# Editing a minibinder against the thioesterase THEM4

The target was acyl-coenzyme A thioesterase THEM4 from Alicyclobacillaceae.

Target sequence: MGFDYCFACGKDNPHGLHMHFERDGDGVVCHFQTQEHHIGWPNVQHGGITCTLLDEASAYVPFFMGLVTVTAELNISFKKPVHVGERLRVWARPTKVSSRLLVVEAAVEGEDGELKASSTAKMMVLSAEKQKQLGMEGLEAKR

Starting binder: GRVEVEVVTEFNAYVVIYGRDPRGRQIAVAEFDIDAGVPVRAAYPERYTEVTVTARYGLREDDPDQPYRGEDTRIIDRDRLNR

Co-folded model of the target and the binder:
């Protein structure tokens, strides 16, 4: 998360998803296309990849606010399968904002706006001391 | 104007009083730590006729890295209480 080797957004992780997020109102949006190496069942994106999309989108909301967070809880509803080659719109937005925790909703939608999955996440804000303990000092949103 | 409310919890908690902003997002309008069984009087601007009070366990300022351990929520709606 905000880090060149991150599995979800890291540019330097050769096995990563390489997600790119932009601000969208008070939330974020990413456009993602499922590849063959993301499958679980034949021709279907692994549900864990979908979880990663939702988790990363949820983390980018506080990240663009200048906050370093960890996911304390992620509740996901899977509505429809994602097939190989589908272009997805992944978005997230805050629903509750406080100093130590944000509640963030997120969704994965298909090209036609069809809801594939949705989530609610609790994003726990890390203290400067905890960031130091974890080697996360100085991580900030680039945009 | 401000509205005062007394909050007490069974367990040590991080309490947030949420008001709704014009876009419908809930934002903290008061937040504080509370010790189990010790009442705290908090205040929030009276323009918020409905607030949500959430006690979250584990997110204390004196130990900010303790894990989130669940929550309880109560809605206070002064327009409904006046009826």
């Amino acid at each position: 998360m905000g880090f060149d080797y991150c599995f979800a957004c890291g540019k330097d992780n050769p096995h990563g998803l390489h997600m790119h997020f932009e601000r969208d109102g008070d939330g974020v949006v990413c456009h993602f296309q499922t590849q063959e190496h993301h499958i679980g069942w034949p021709n279907v994106q692994h549900g864990g990849i979908t979880c990663t999309l939702l988790d990363e989108a949820s983390a980018y909301v506080p990240f663009f606010m200048g906050l370093v967070t960890v996911t304390a809880e992620l509740n996901i509803s899977f509505k429809k399968p994602v097939h190989v080659g589908e272009r997805l719109r992944v978005w997230a937005r805050p629903t509750k904002v406080s100093s130590r925790l944000l509640v963030v909703e997120a969704a994965v939608e298909g090209e036609d706006g069809e809801l594939k999955a949705s989530s609610t996440a609790k994003m726990m804000v890390l203290s400067a001391e905890k960031q130091k303990q974890l080697g996360m000092e100085g991580l900030e949103a680039k945009r | 104007g401000r509205v005062e409310v007394e909050v007490v919890t069974e367990f040590n908690a991080y309490v947030v009083i949420y008001g709704r902003d014009p876009r419908g997002r809930q934002i903290a309008v008061a937040e504080f730590d509370i010790d189990a069984g010790v009442p705290v009087r908090a205040a929030y601007p009276e323009r918020y006729t409905e607030v949500t009070v959430t006690a979250r366990y584990g997110l204390r300022e004196d130990d900010p890295d303790q894990p989130y351990r669940g929550e309880d929520t109560r809605i206070i709606d002064r327009d409904r209480l006046n009826r």

All structures and outcomes here were computed predictions, and none was measured in an experiment.

## Step 1: Y14->E/V16->T

On the binder's second strand, Y14 hydrogen-bonded to target S98 and the backbone of S99 and R100, while V16 rested against S98. Computed binding fell sharply, leaving the starting design as the current lead. No reliable complex emerged. Losing the ring and making its neighbour polar may have spoiled the fit against this loop, though the effects were not separated.

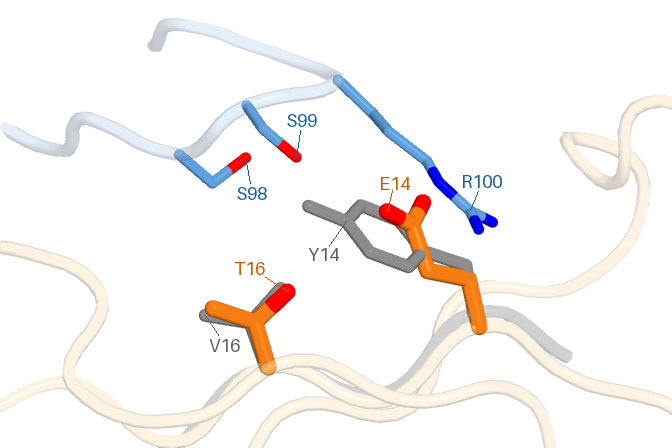
Y14->E/V16->T is shown beside target S98, S99 and R100, with old side chains gray, new ones orange and target residues blue. Dashes in these pictures mark polar contacts in a single prediction; a bond that most other predictions lack is treated as absent in the text.

## Step 2: Y68->F

Y68, in a binder loop, lay against target A72 and K122. Removing its hydroxyl left predicted stability about the same, and the edit was not kept. F68 had no lasting contact, but a new salt bridge from binder E71 to K122 may have compensated.

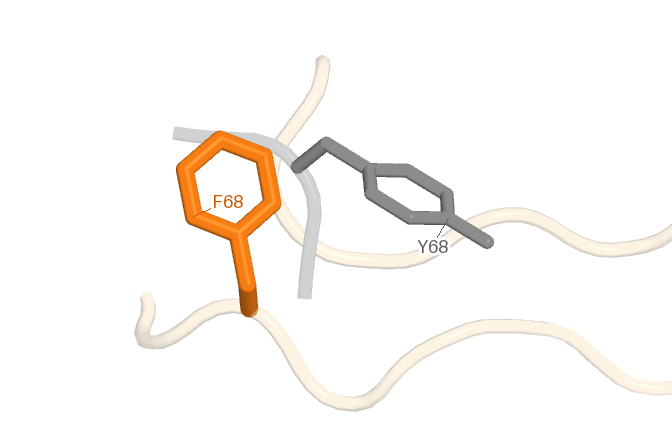
Y68->F is shown with the old binder overlaid on the new pose and no target residue near enough to draw.

## Step 3: R60->K/E61->P

Both binder loop residues only grazed target R100. Computed binding hardly moved, so the current lead stood. P61 settled against R100 while K60 found no steady partner, suggesting that neither original side chain contributed much.

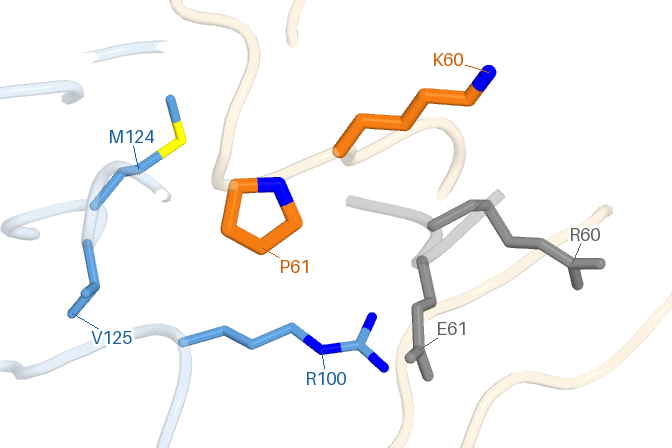
R60->K/E61->P is shown near target R100, M124 and V125, with the old binder overlaid on the new pose.

## Step 4: L59->R

Binder loop residue L59 covered target L101 and M124, and its backbone hydrogen-bonded to R100. Arginine was predicted to destabilize the complex severely and was dropped. The binder could not be placed with confidence, plausibly because a charged group suited this hydrophobic patch poorly.

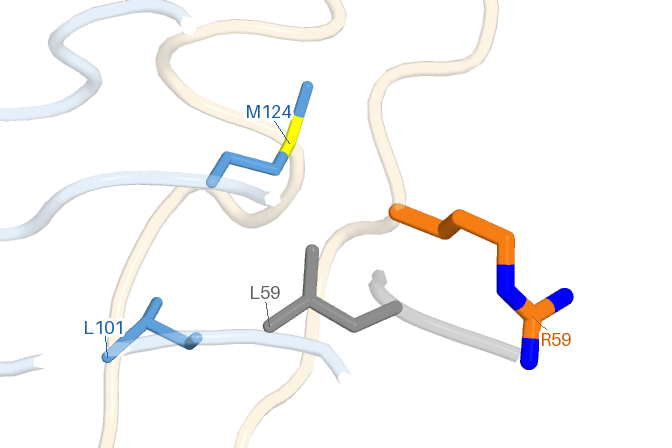
L59->R is shown by target L101 and M124, with the variant overlaid on the earlier pose.

## Step 5: Y18->D

From the binder's second strand, Y18 leaned on target K96 and S98. Computed binding dropped steeply, and tyrosine stayed. There was no trustworthy pose to inspect. Although aspartate can pair with lysine, it probably could not replace a broad ring lying along the lysine's aliphatic stem.

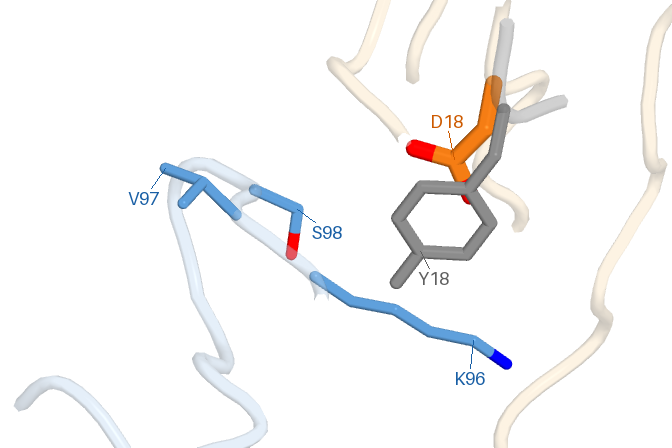
Y18->D is shown with target K96, V97 and S98.

## Step 6: Q66->L

Q66, in a binder loop, brushed target M124. Leucine was essentially neutral for predicted stability and was not adopted. It made no persistent contact, so the added hydrophobic surface apparently went unused.

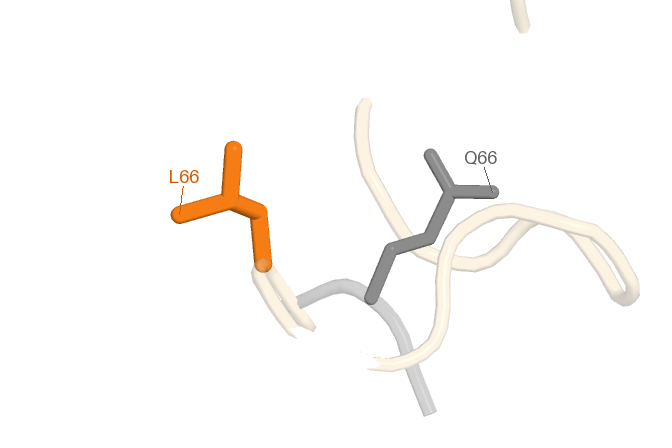
Q66->L is shown with no target residue close enough to draw.

## Step 7: Y18->M/Y68->W

Binder Y18 contacted target K96 and S98, while Y68 met target A72 and K122. The pair was predicted to be strongly destabilizing and was discarded. No dependable pose formed. Given steps 2 and 5, loss of the Y18 ring was the likelier cause, although tryptophan's bulk could also have mattered.

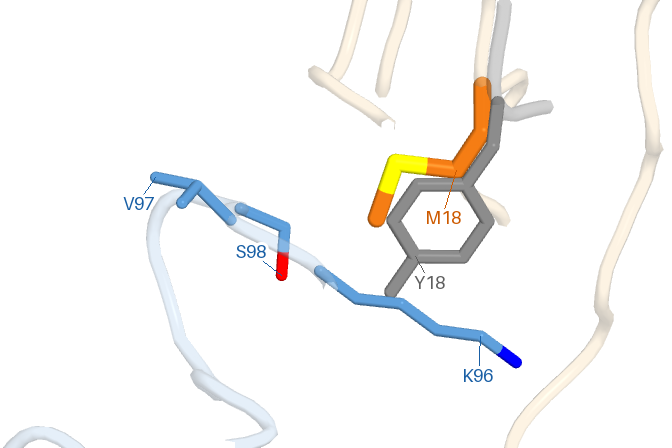
Y18->M is shown beside target K96, V97 and S98.

## Step 8: R25->P/R56->Y

R25, on the binder's third strand, formed a salt bridge with target D26 and lay over P94, T95 and V97. R56, on the fifth, touched target L101 but sat near the positive K96. Computed binding rose greatly, and this became the current lead.

P25 retained all but the D26 contact, and Y56 still met L101. Binder I27 gained contact with target V97, and binder Y68 reached target E73 and hydrogen-bonded to K122. Relief of charge repulsion was a plausible explanation, but neither edit was tested alone.

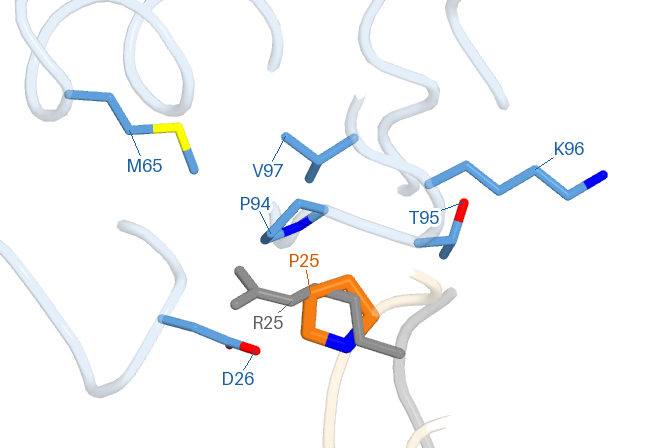
R25->P is shown among target D26, M65 and P94 through V97.

## Step 9: P25->I

The binder's new proline sat against target P94, T95 and V97. Isoleucine was predicted to stabilize the complex further and was carried forward. I25 contacted target D26, P94 and T95, and binder R23 now formed a salt bridge with D26. That pairing may have helped, as may isoleucine's preference for strand geometry.

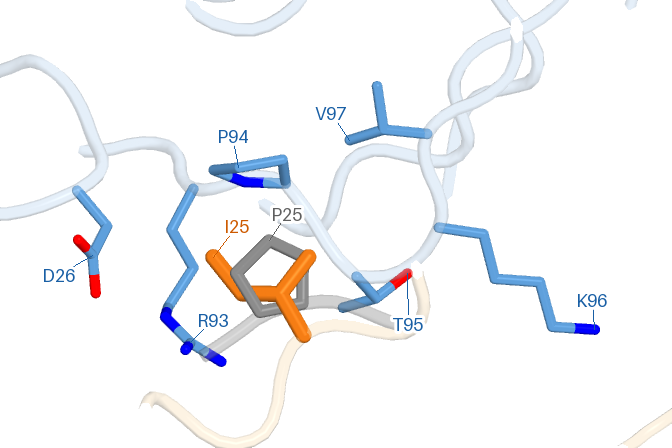
P25->I is shown with target D26 and R93 through V97.

## Step 10: I27->V/E71->L

I27, on the binder's third strand, lightly touched target V97, and E71, on the sixth, formed a salt bridge with target K122. Computed binding went down, so neither edit was kept. V27 remained marginal, while L71 contacted target A72, L101, K122 and M124. The added packing seemingly did not repay the lost charge pair and binder Y68's lost contact with K122.

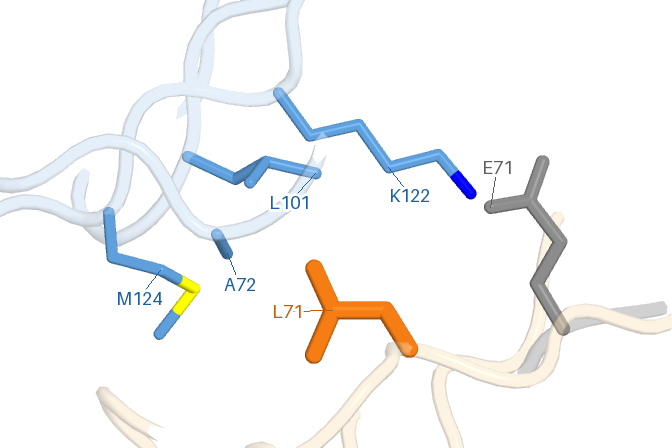
E71->L is shown near target A72, L101, K122 and M124, with the old binder overlaid on the new pose.

## Step 11: E61->F/E71->F

In this comparison, binder E61 and E71 formed salt bridges with target R100 and K122, respectively. The phenylalanines were predicted to destabilize the complex, and the current lead held. Each ring lay against the former partner and target M124, but binder L59 lost its backbone hydrogen bond and its contact with target L101. Again, exchanging charge pairs for hydrophobic bulk appeared costly.

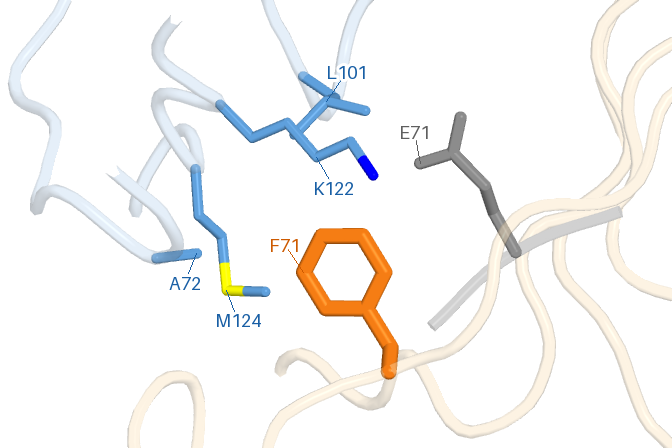
E71->F is shown near target A72, K122 and M124, with the old binder overlaid on the new pose.

## Step 12: T54->V/P67->T

T54, on the binder's fifth strand, skimmed target K96, and loop residue P67 had no regular partner. Computed binding went up, and both edits entered the current lead. V54 and T67 only just reached target K96 and M124, respectively, while binder Q26 gained a hydrogen bond to K96. The edited residues' own contacts did not explain the gain.

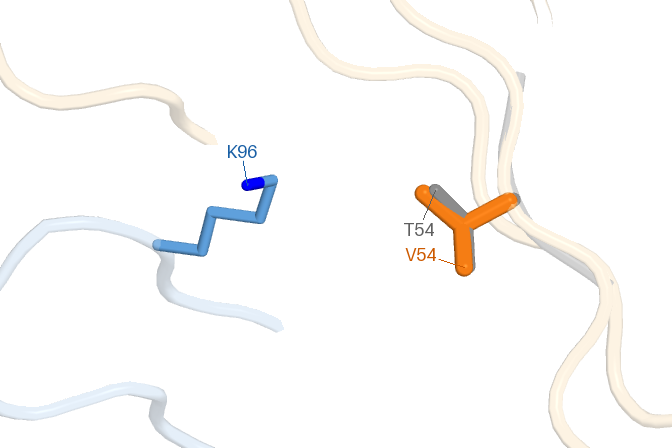
T54->V is shown beside target K96.

## Step 13: Y14->Q/I25->Y

Binder Y14 hydrogen-bonded to target S98 and lay along R100, while I25 met target D26, P94 and T95. A large fall in computed binding ruled the pair out. Q14 kept only the R100 contact. Y25 additionally reached target V97, but binder R23 lost its salt bridge and Q26 its bond to target K96. Either edit could have been responsible.

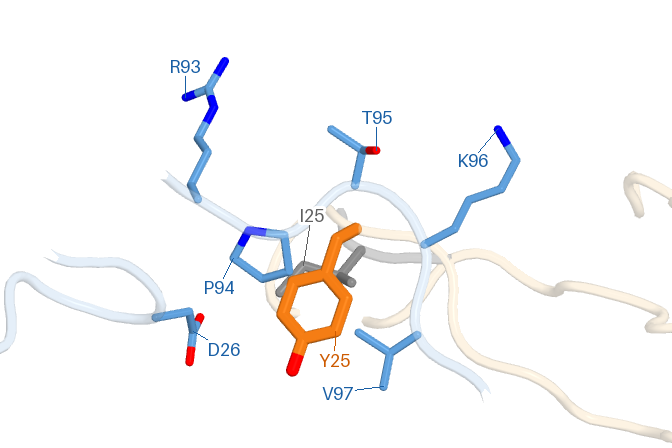
I25->Y is shown with target D26 and R93 through V97.

## Step 14: I25->G/Y56->V

Binder I25 covered target D26, P94 and T95, and Y56 rested on target L101. Shrinking both was predicted to destabilize the complex, so the larger residues stayed. V56 still reached L101, but G25 scarcely met T95, and binder R23, Q26 and I27 each lost an interaction. Glycine may have loosened the third strand.

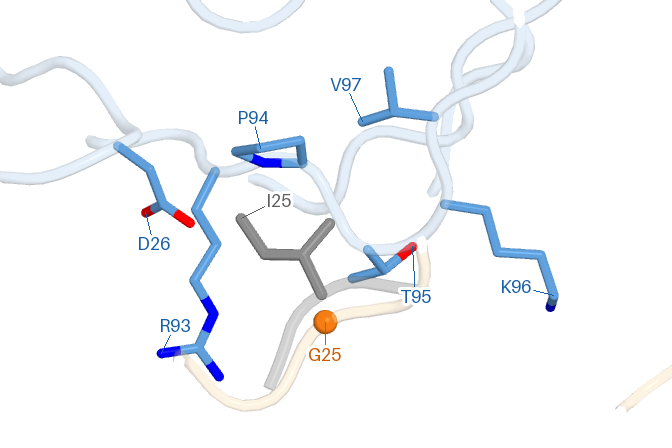
I25->G is shown opposite target D26 and R93 through V97.

## Step 15: V16->Q

V16, on the binder's second strand, sat against target S98. With glutamine, computed binding went far down, and valine was retained. Q16 made only glancing contact, and binder L59 lost its backbone bond to target R100. The site probably favored a compact nonpolar side chain.

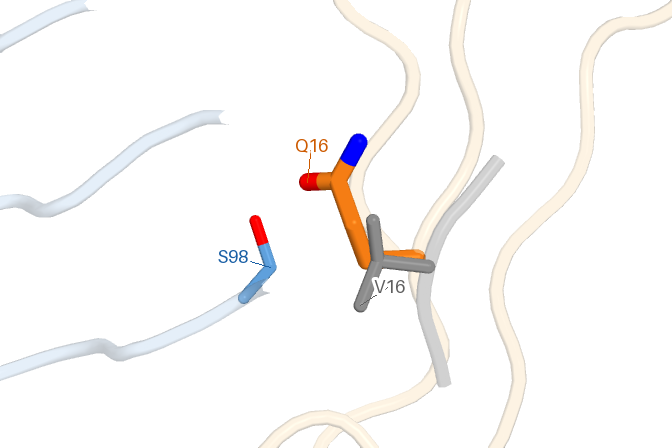
V16->Q is shown beside target S98.

## Step 16: V16->H/I25->H

Binder V16 contacted target S98, and I25 lay over target D26, P94 and T95. The histidines were predicted to destabilize the complex greatly and were dropped. H16 hydrogen-bonded to S98 and H25 to D26, but binder Y14 lost its own bond to S98, and H25 left P94 and T95. The new polar contacts seemed to displace more useful ones.

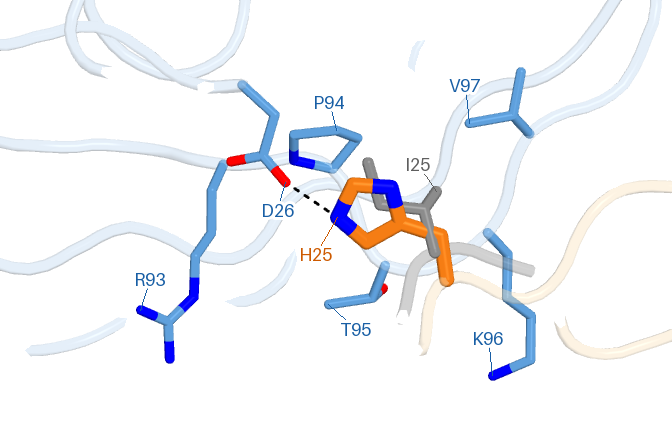
I25->H is shown with target D26 and R93 through V97.

## Step 17: E61->R/T67->Y

In the current lead, loop residues E61 and T67 made only faint contact with target R100 and M124, respectively. Predicted stability was about unchanged, and neither edit was adopted. R61 sat near the like-charged R100, and Y67 remained peripheral. This loop may have had room to accommodate both.

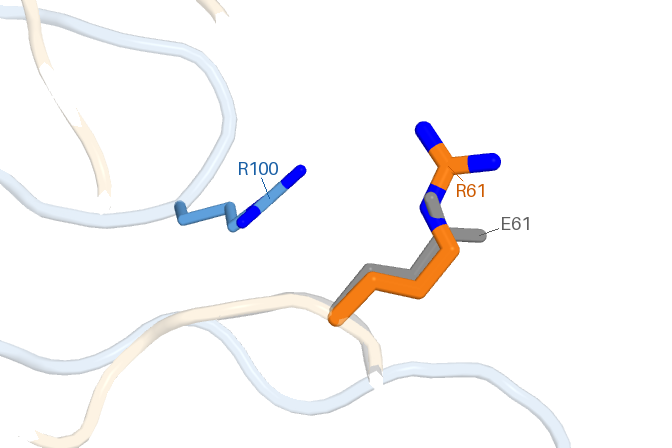
E61->R is shown next to target R100.

## Step 18: E31->D

E31, on the binder's third strand, touched target S98 and hydrogen-bonded to both the side chain and backbone of S99. Computed binding stayed level, so glutamate remained. D31 kept the side-chain bond to S99, which perhaps sufficed, while binder Y14 switched its bond from S98 to S99.

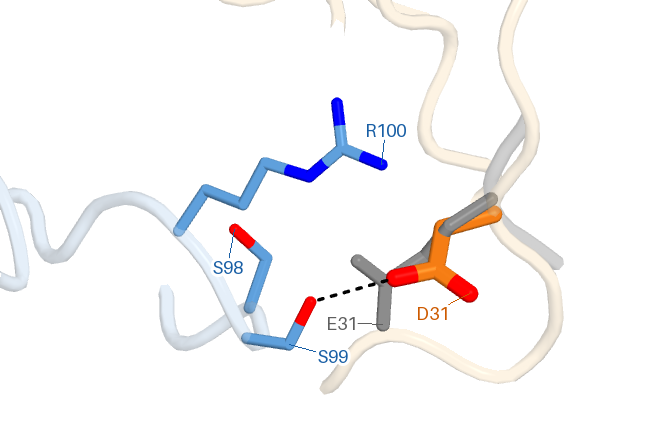
E31->D is shown with target S98, S99 and R100.

## The final design and what the predictions favored

The best design came from step 12. It carried R25->I/T54->V/R56->Y/P67->T and had a confidently modelled interface, with computed binding far above that of the start.

Final binder: GRVEVEVVTEFNAYVVIYGRDPRGIQIAVAEFDIDAGVPVRAAYPERYTEVTVVAYYGLREDDPDQTYRGEDTRIIDRDRLNR

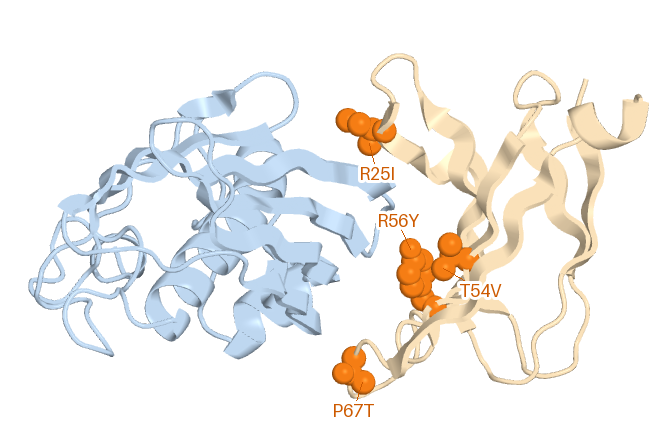
The final complex is shown with the target pale blue, the binder pale orange and side chains that differ from the start as orange spheres.

The predictions favored a binder that paired a strand with the target, joining the backbone of its Q26 and A28 to target T95 and V97. Beside that pairing, they favored tyrosines at binder positions 14 and 18 and a compact valine at 16, covering target K96 through R100. Binder L59 supplied a hydrophobic side chain for target L101 and M124. Isoleucine did best at binder position 25, and uncharged tyrosine at 56 and valine at 54 were favored, though only within paired edits.

Around this core, the best model matched charges, pairing binder R23, D33 and E71 with target D26, R100 and K122, respectively. Either acidic residue served at binder position 31, and loop positions 60, 61, 66 and 67 tolerated several changes. The predictions argued against a charge at 59, polar residues at 16, losing the rings at 14 or 18, and trading the E71 salt bridge for hydrophobic bulk, although the evidence at 14 and 71 came only from combined edits.